Q: What is the target, and where does the binder sit?

A: It is homoserine O-acetyltransferase from Succinatimonas hippei. The site combines helices and loops, with hydrophobic, basic and acidic patches. All structures and binding outcomes here are computed, and none is measured in an assay.

Q: The target sequence is: MPINIPNGLPAASVLAGEQIFVMTEERATHQDIRPLTLLFLNLMPKKIATEIQYMRKLSNTPLQVNIDLLRVDKHISKNTPQPHLDTFYKDFEEIEGRNYDGMIITGAPLDQIDFSDVTYWDKLEKIITWSKEHVTSTLFSCWGVAAGLKIFYDLPLINRKEKLSGVFLHHTAQSLNPLIRGFDDTFLAPHSRFIDFPSDVIRKHTDLEILADSEITGMFLAATPDRRQVFVTGHPEYDATTLSDEYRRDLAAGKDPKLPENYFPHDDPTQIPSCVWRSHASLLFGNWLNYYVYQITPYKW

The starting minibinder, our first reference, is: GKRYITLEEFREIIRELAEKAKNGEDISEVIEELRRYRINLSLLDEFFMIIYEIVKEFGLDYLSFLEMFFRALQNQ

Co-folded model of the target and the binder:
Amino acid sequence: MPINIPNGLPAASVLAGEQIFVMTEERATHQDIRPLTLLFLNLMPKKIATEIQYMRKLSNTPLQVNIDLLRVDKHISKNTPQPHLDTFYKDFEEIEGRNYDGMIITGAPLDQIDFSDVTYWDKLEKIITWSKEHVTSTLFSCWGVAAGLKIFYDLPLINRKEKLSGVFLHHTAQSLNPLIRGFDDTFLAPHSRFIDFPSDVIRKHTDLEILADSEITGMFLAATPDRRQVFVTGHPEYDATTLSDEYRRDLAAGKDPKLPENYFPHDDPTQIPSCVWRSHASLLFGNWLNYYVYQITPYKW
Amino acid sequence: GKRYITLEEFREIIRELAEKAKNGEDISEVIEELRRYRINLSLLDEFFMIIYEIVKEFGLDYLSFLEMFFRALQNQ
């Protein structure tokens, strides 16, 4: 719950001038606090790990959050028990008539194929287009960013020669946009992708406000002016060990992967890495829920 | 501190758990054994696939087994 302070106390005016949401006694007595309903489109092969990664970030809020899990199709998974999908996931046709306060579209391991080779592309395009009319704010993650940029801005994939993998420093924009409220001037975040999002390309071909980027990673965080589309190219939801597990999987598959950058202590993959992005990741999702999903979404659809 | 459980160690523990559950036996000792390990959350899908495979082998209901499993983990 936001801070509830008396009218006329100097703190109310000072915090409001800093664009911090403050409940006044008068507003607090007339405010309905309603639950949010989110749609989670999970495109990752490891459904359960991904659910927990995102739900942990979404649970650090005083707001009530209801979550519908969405699968893009009924393809039988080799990575997730079928009863899990059949019990907990909805198909698009079941929810097509609903409205949602927020939506998350995850990444997928599709970085190195053309959009035309994605077997569910037509369904995904339908869902993403549908979200413009039915979802107040949609957050796109990693490969989901590439899909959203293609559909909304007709931007093609920009492939990397080498995987961008590791933990990187980003610069926070000088902006009053509440999505970055409380961010340090620089912060760390992990990336794992074969796709580039160069900031200059994004600035030239879109109306997005870039809220964080780096020379190495390009755009990290951006939003449309109306705050209805948010793009996160990295993986702030990752656990401390996720990049290690990806490295070991690729090594076991004979792919000769490079070590993730700035991740293993002393570049020694036998060491246990720390999560050095947890606080900014939690803040990003908290700001999105509080300022984009809750504060923009009408009481009634 | 605790070390991470391997997939094969987890498989053996779940097999013992499923056998005891099928026979109506006390499971608390098996649950305590599992608690001696750290779980790598990036491998949760693999761990739940192991549960699913073993529960099917024993003719048990997957969702009912999970409810029992999580309740037992929470009670200690």

Take the binder replacements Asp45Ser, Glu46Ala, Phe48Leu and Tyr52Leu. What do the old residues touch, and what happens?

A: All sit in helix 3. Asp45 hydrogen-bonds to the target's Thr80 and the backbone of Lys47, Ile48 and Ala49. Glu46 salt-bridges to target Lys46, while Phe48 and Tyr52 share target Pro81. Predicted affinity is far lower, with no reliable pose. Losing the acidic anchors may be responsible.

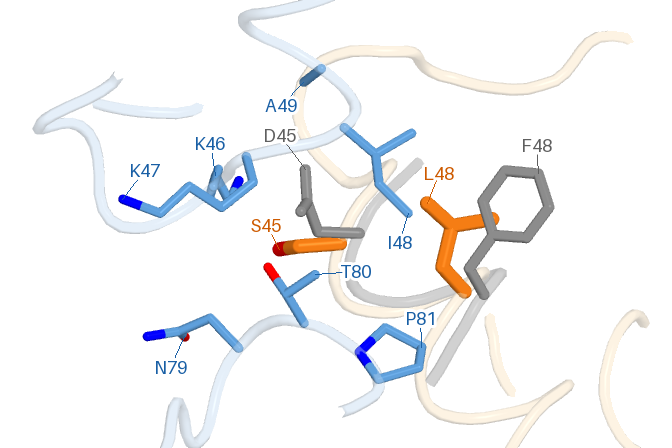
Asp45Ser and Phe48Leu near target Lys46, Ile48 and Pro81, with old side chains gray, new ones orange and target residues blue. Each close-up shows one of several predicted models, with close polar atoms joined by dashes; some don't hold up in repeat predictions, and the text doesn't count them.

Q: What about Ser42Glu and Tyr62Glu?

A: Loop residue Ser42 hydrogen-bonds to target Lys46, Thr241, Thr242 and Asp245; Tyr62, in helix 4, covers target Pro81 and Pro83. Computed binding goes down. Glu42 lies near the target's Asp239 and Asp245, suggesting repulsion, and Glu62 loses Pro81.

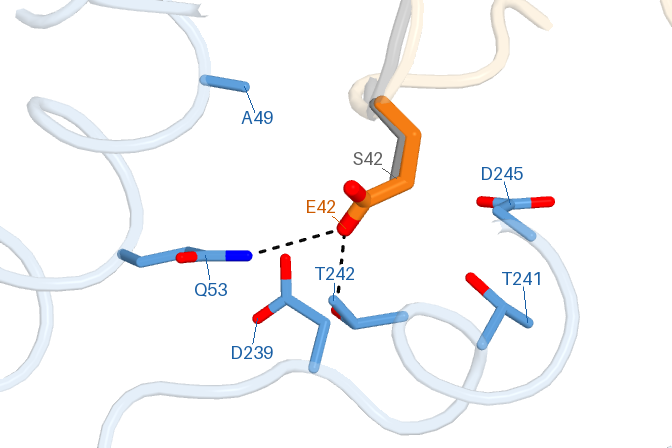
Ser42Glu beside target Asp239, Thr242 and Asp245.

Q: And Ser42Asn, Met49Ile and Tyr62Trp?

A: Besides those Ser42 and Tyr62 contacts, Met49 in helix 3 rests on target Asn79, Thr80 and Pro81. The mutant ranks worse. Asn42 misses target Thr242 and binder Leu63 leaves target Phe88, but Ile49 and Trp62 keep their partners, so the cause is unclear.

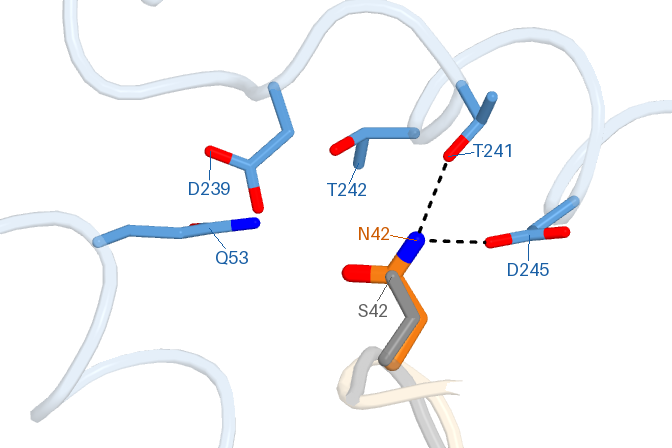
Ser42Asn beside target Thr241, Thr242 and Asp245.

Q: How do Leu41Val and Phe48Leu fare?

A: Leu41, in the loop, only grazes the target; Phe48 contacts target Ile48 and Pro81. Predicted affinity is higher, and this becomes the reference. Val41 meets target Val14, Leu48 adds target Pro10, and binder Leu44 reaches target Ile48. The smaller side chains may fit this hydrophobic patch more closely.

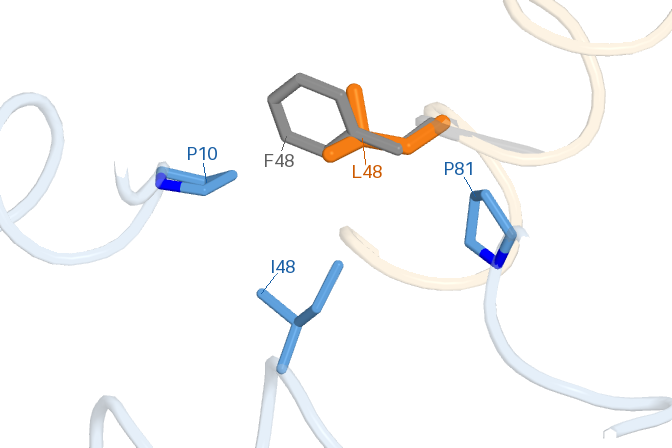
Phe48Leu among target Pro10, Ile48 and Pro81.

Q: What of Asn40Gln, Ser42Ala, Leu43Val and Leu44Pro?

A: In the reference, Asn40 and Leu43 skim the target, Ser42 bonds to target Lys46 and Asp245, and Leu44 lies against target Ile48. Predicted affinity decreases. Val43 meets target Asp245 and Pro44 adds target Ala49 and Ile52, but Ala42 makes neither hydrogen bond, which plausibly outweighs the extra packing.

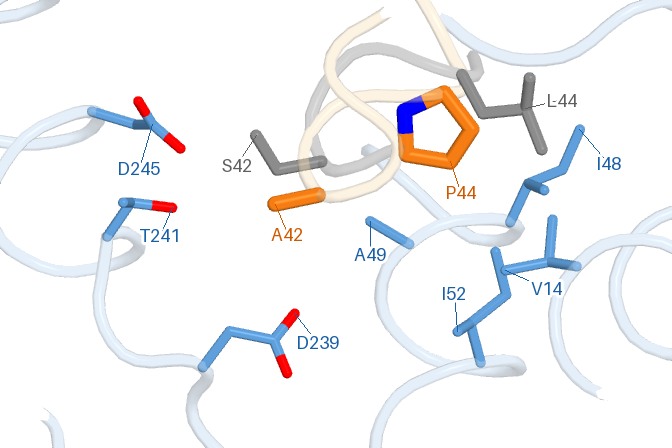
Leu44Pro and Ser42Ala near target Ile48, Ile52 and Asp245.

Q: Suppose Ser42Ala comes with Leu43Ile, Asp45Pro and Gln74Asn?

A: Ser42 and Asp45 supply hydrogen bonds, Leu43 brushes target Lys46, and Gln74, in helix 4, brushes target Ser13 and Ala16. The mutant is predicted to destabilize the complex greatly, and its placement is uncertain. Neither alanine nor proline has a hydrogen-bonding side chain, a likely cost.

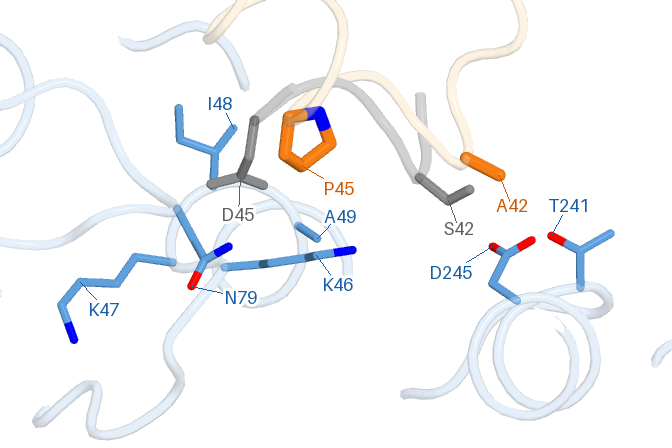
Asp45Pro and Ser42Ala near target Lys47, Ile48 and Asp245.

Q: And Ser42Ala, Leu44Phe, Asp45Ser and Glu46Ala?

A: The old residues gather around target Lys46 and Ile48, with Ser42 also bonding to target Asp245. Computed binding goes down sharply, leaving no dependable pose. Much of the polar network is removed at once, so the bulkier Phe44 cannot be judged separately.

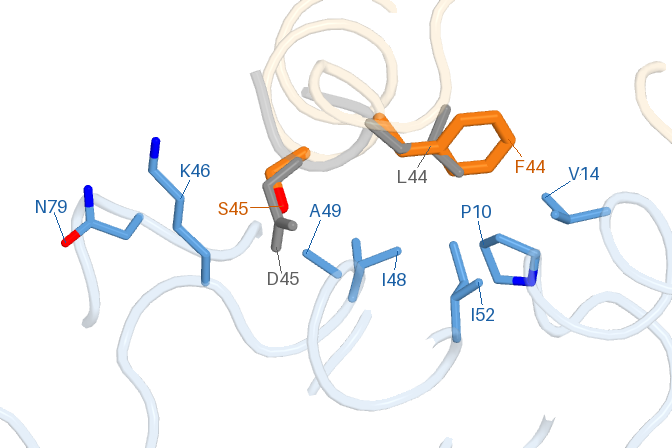
Asp45Ser and Leu44Phe near target Lys46, Ile48 and Ile52.

Q: What happens with Asp45Leu, Leu48Val and Met49Asn?

A: Asp45 holds the target backbone, Leu48 touches target Pro10, Ile48 and Pro81, and Met49 lines the target loop from Asn79 to Pro81. The mutant ranks far worse and has no trustworthy pose. Leucine cannot accept Asp45's hydrogen bonds, and the shorter neighbours probably cover less hydrophobic surface.

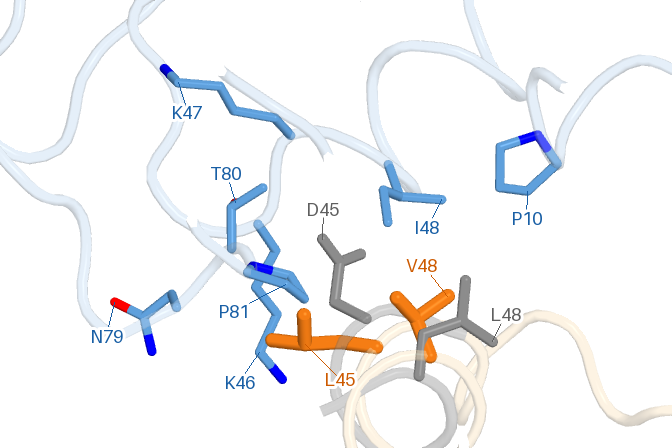
Asp45Leu and Leu48Val near target Pro10, Ile48 and Pro81.

Q: How about Asn40Arg with Glu46Ala?

A: Asn40 hardly reaches target Asp245, while Glu46 pairs with target Lys46. Predicted affinity is much lower. Arg40 gains a salt bridge to Asp245, but Ala46 makes no lasting contact and binder Ser42 loses its backbone bond to Lys46. The new charge pair apparently cannot make up for releasing that lysine.

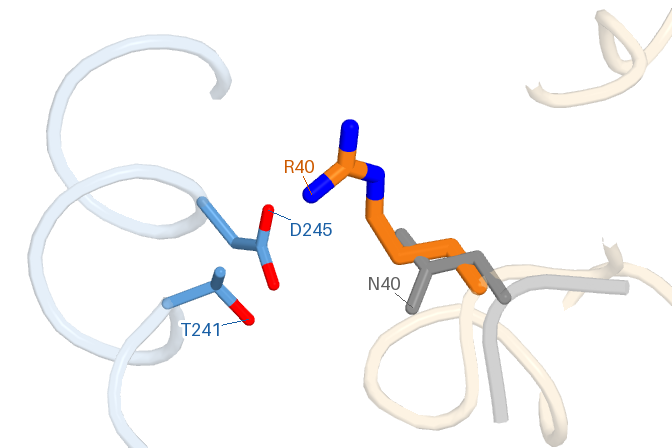
Asn40Arg beside target Thr241 and Asp245.

Q: And Leu44Glu with Asp45Leu?

A: Both old residues lean on target Ile48, with Asp45 also bonding to its backbone. Predicted affinity decreases steeply, and no convincing pose emerges. Shifting the acid one place probably mismatches both positions, putting charge by a hydrophobic side chain and leucine by backbone amides.

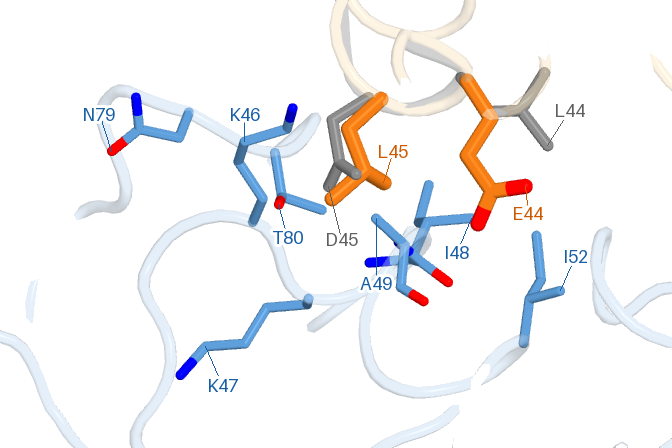
Asp45Leu and Leu44Glu near target Lys47, Ile48 and Ala49, laid onto the reference pose.

Q: What do Leu43Tyr and Tyr52Asp do?

A: Leu43 has only a glancing contact with target Lys46; Tyr52 covers target Pro81 and Pro83. Computed binding is essentially unchanged, so the reference stays. Tyr43 lies against target Asp245 and hydrogen-bonds to it, while Asp52 still meets both prolines. A gain and a loss may cancel, or both may matter little.

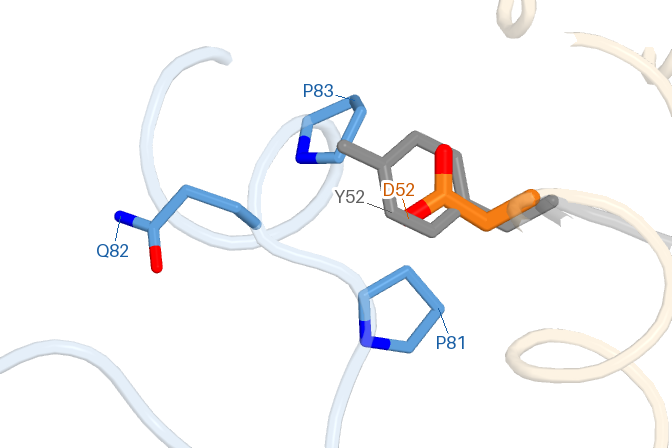
Tyr52Asp beside target Pro81, Gln82 and Pro83.

Q: What about Asn40Arg, Asp45Val and Tyr62Ile?

A: Asn40 grazes target Asp245, Asp45 bonds to the target backbone, and Tyr62 rests on target Pro81 and Pro83. The mutant ranks far worse, with its position unresolved. Valine's inability to make Asp45's side-chain bonds is a likely contributor.

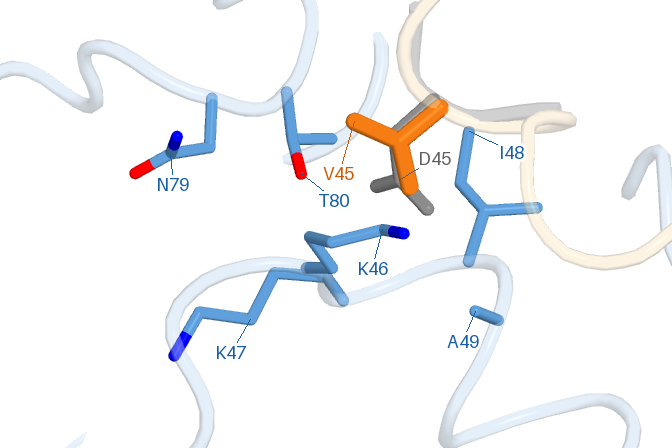
Asp45Val near target Lys47, Ile48 and Ala49, laid onto the reference pose.

Q: And Tyr37Phe, Ser42Asn, Leu43Tyr and Ala72Glu?

A: Tyr37, in a loop, and Ala72, in helix 4, have no steady partner. Ser42 bonds to target Lys46 and Asp245, and Leu43 skims Lys46. Predicted affinity increases, making this the reference. Asn42 keeps the backbone bond to Lys46 and bonds to target Asp239 and Thr241, while Tyr43 takes Asp245; Phe37 and Glu72 stay clear. Neutral hydrogen-bond donors plausibly suit this acidic patch, but Asn42 and Tyr43 each appear in earlier mutants without a gain, so context seems to matter.

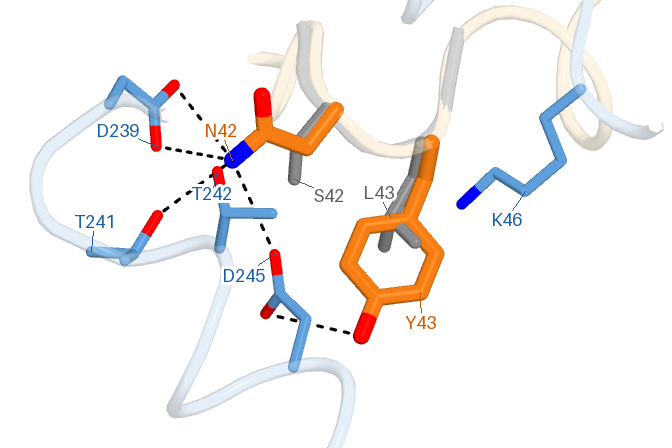
Ser42Asn and Leu43Tyr among target Asp239, Thr241 and Asp245.

Q: How do Phe47Tyr and Leu63Ile compare?

A: Binder Phe47, in helix 3, has no consistent target contact; Leu63, in helix 4, touches target Thr87. Computed binding goes down. Tyr47 remains out of contact and Ile63 adds target Phe88, so the contacts do not explain the decline.

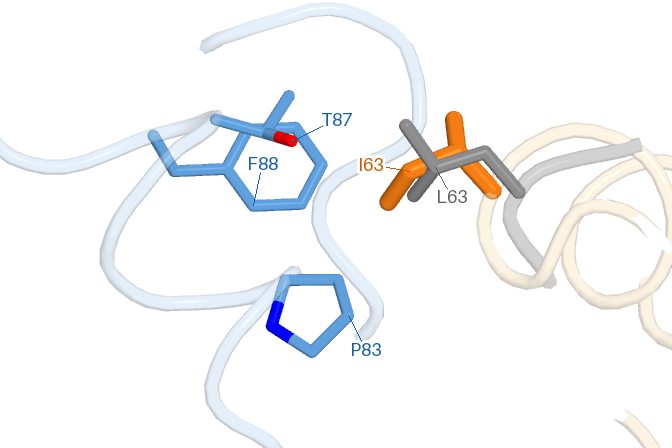
Leu63Ile near target Pro83, Thr87 and Phe88.

Q: What of Asp45Asn, Glu46Tyr, Met49Phe and Tyr52Leu?

A: The acids engage target Lys46 and the adjoining backbone, while Met49 and Tyr52 flank target Pro81. Predicted affinity is far lower, with no credible pose. Asparagine resembles aspartate in shape, hinting that charge matters, though the accompanying replacements blur that inference.

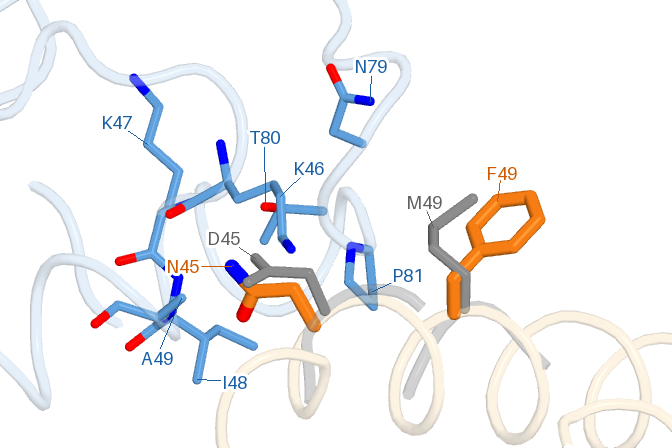
Asp45Asn and Met49Phe near target Lys46, Thr80 and Pro81, laid onto the reference pose.

Q: And Leu44Ala, Leu48Met and Leu66Val?

A: Leu44 touches target Ile48; Leu48 touches target Pro10, Ile48 and Pro81; Leu66, in helix 4, brushes Pro10. The mutant is predicted to stabilize the complex and becomes the reference. Ala44 and Met48 keep those partners, and Val66 grazes target Gly8. Binder Asn40, Val41 and Asn42 gain target Asp245, Ile52 and Thr242 respectively, so reduced bulk may let the loop settle closer.

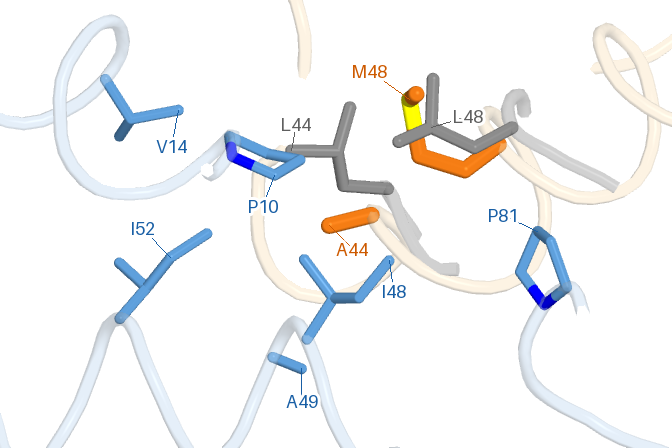
Leu48Met and Leu44Ala near target Pro10, Ile48 and Pro81.

Q: What happens with Ala44Met, Asp45Pro and Glu46Tyr?

A: Ala44 meets target Ile48, Asp45 bonds to the target backbone and Thr80, and Glu46 pairs with target Lys46. The mutant ranks far worse. Met44 adds target Ile52, and Pro45 and Tyr46 touch Lys46, but the acids' polar links vanish and binder Asn40 and Asn42 lose hydrogen bonds. Packing seems a poor substitute.

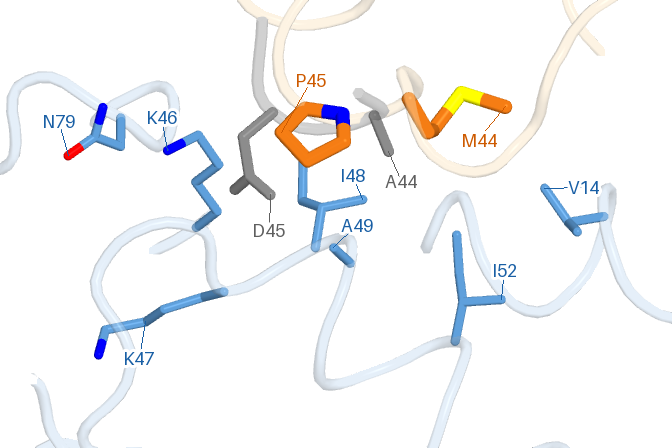
Asp45Pro and Ala44Met near target Lys46, Ile48 and Ile52.

Q: Which design is best overall?

A: The reference carrying Tyr37Phe, Leu41Val, Ser42Asn, Leu43Tyr, Leu44Ala, Phe48Met, Leu66Val and Ala72Glu. It ranks far better than the start, with a confidently predicted interface.

Its sequence is: GKRYITLEEFREIIRELAEKAKNGEDISEVIEELRRFRINVNYADEFMMIIYEIVKEFGLDYLSFVEMFFRELQNQ

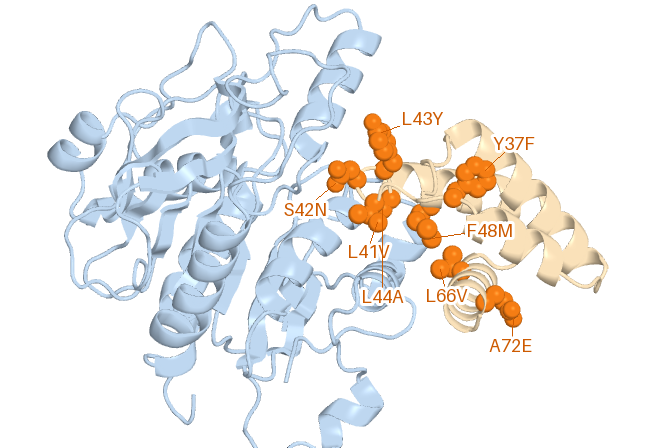
The final complex, with the target pale blue, the binder pale orange and side chains that differ from the start as orange spheres.

Q: So what does this target want from a binder?

A: The predictions favor Asp45 against the target backbone from Lys47 to Ala49, and Glu46 beside target Lys46. Every mutant replacing either ranks far worse, although neither is replaced alone.

They also favor neutral hydrogen-bonding residues at binder positions 40, 42 and 43, facing the target's Asp239, Thr241, Thr242 and Asp245. Hydrophobic side chains of modest bulk, Val41, Ala44 and Met48, suit the patch formed by target Pro10, Val14, Ile48 and Ile52. Binder Met49, Tyr52 and Tyr62 cover the region around target Pro81, with position 52 apparently tolerant, while binder Phe70 and Gln74 reach target Ser13.

The predictions argue against an acid or alanine at position 42, and above all against trading the anchors at 45 and 46 for extra packing.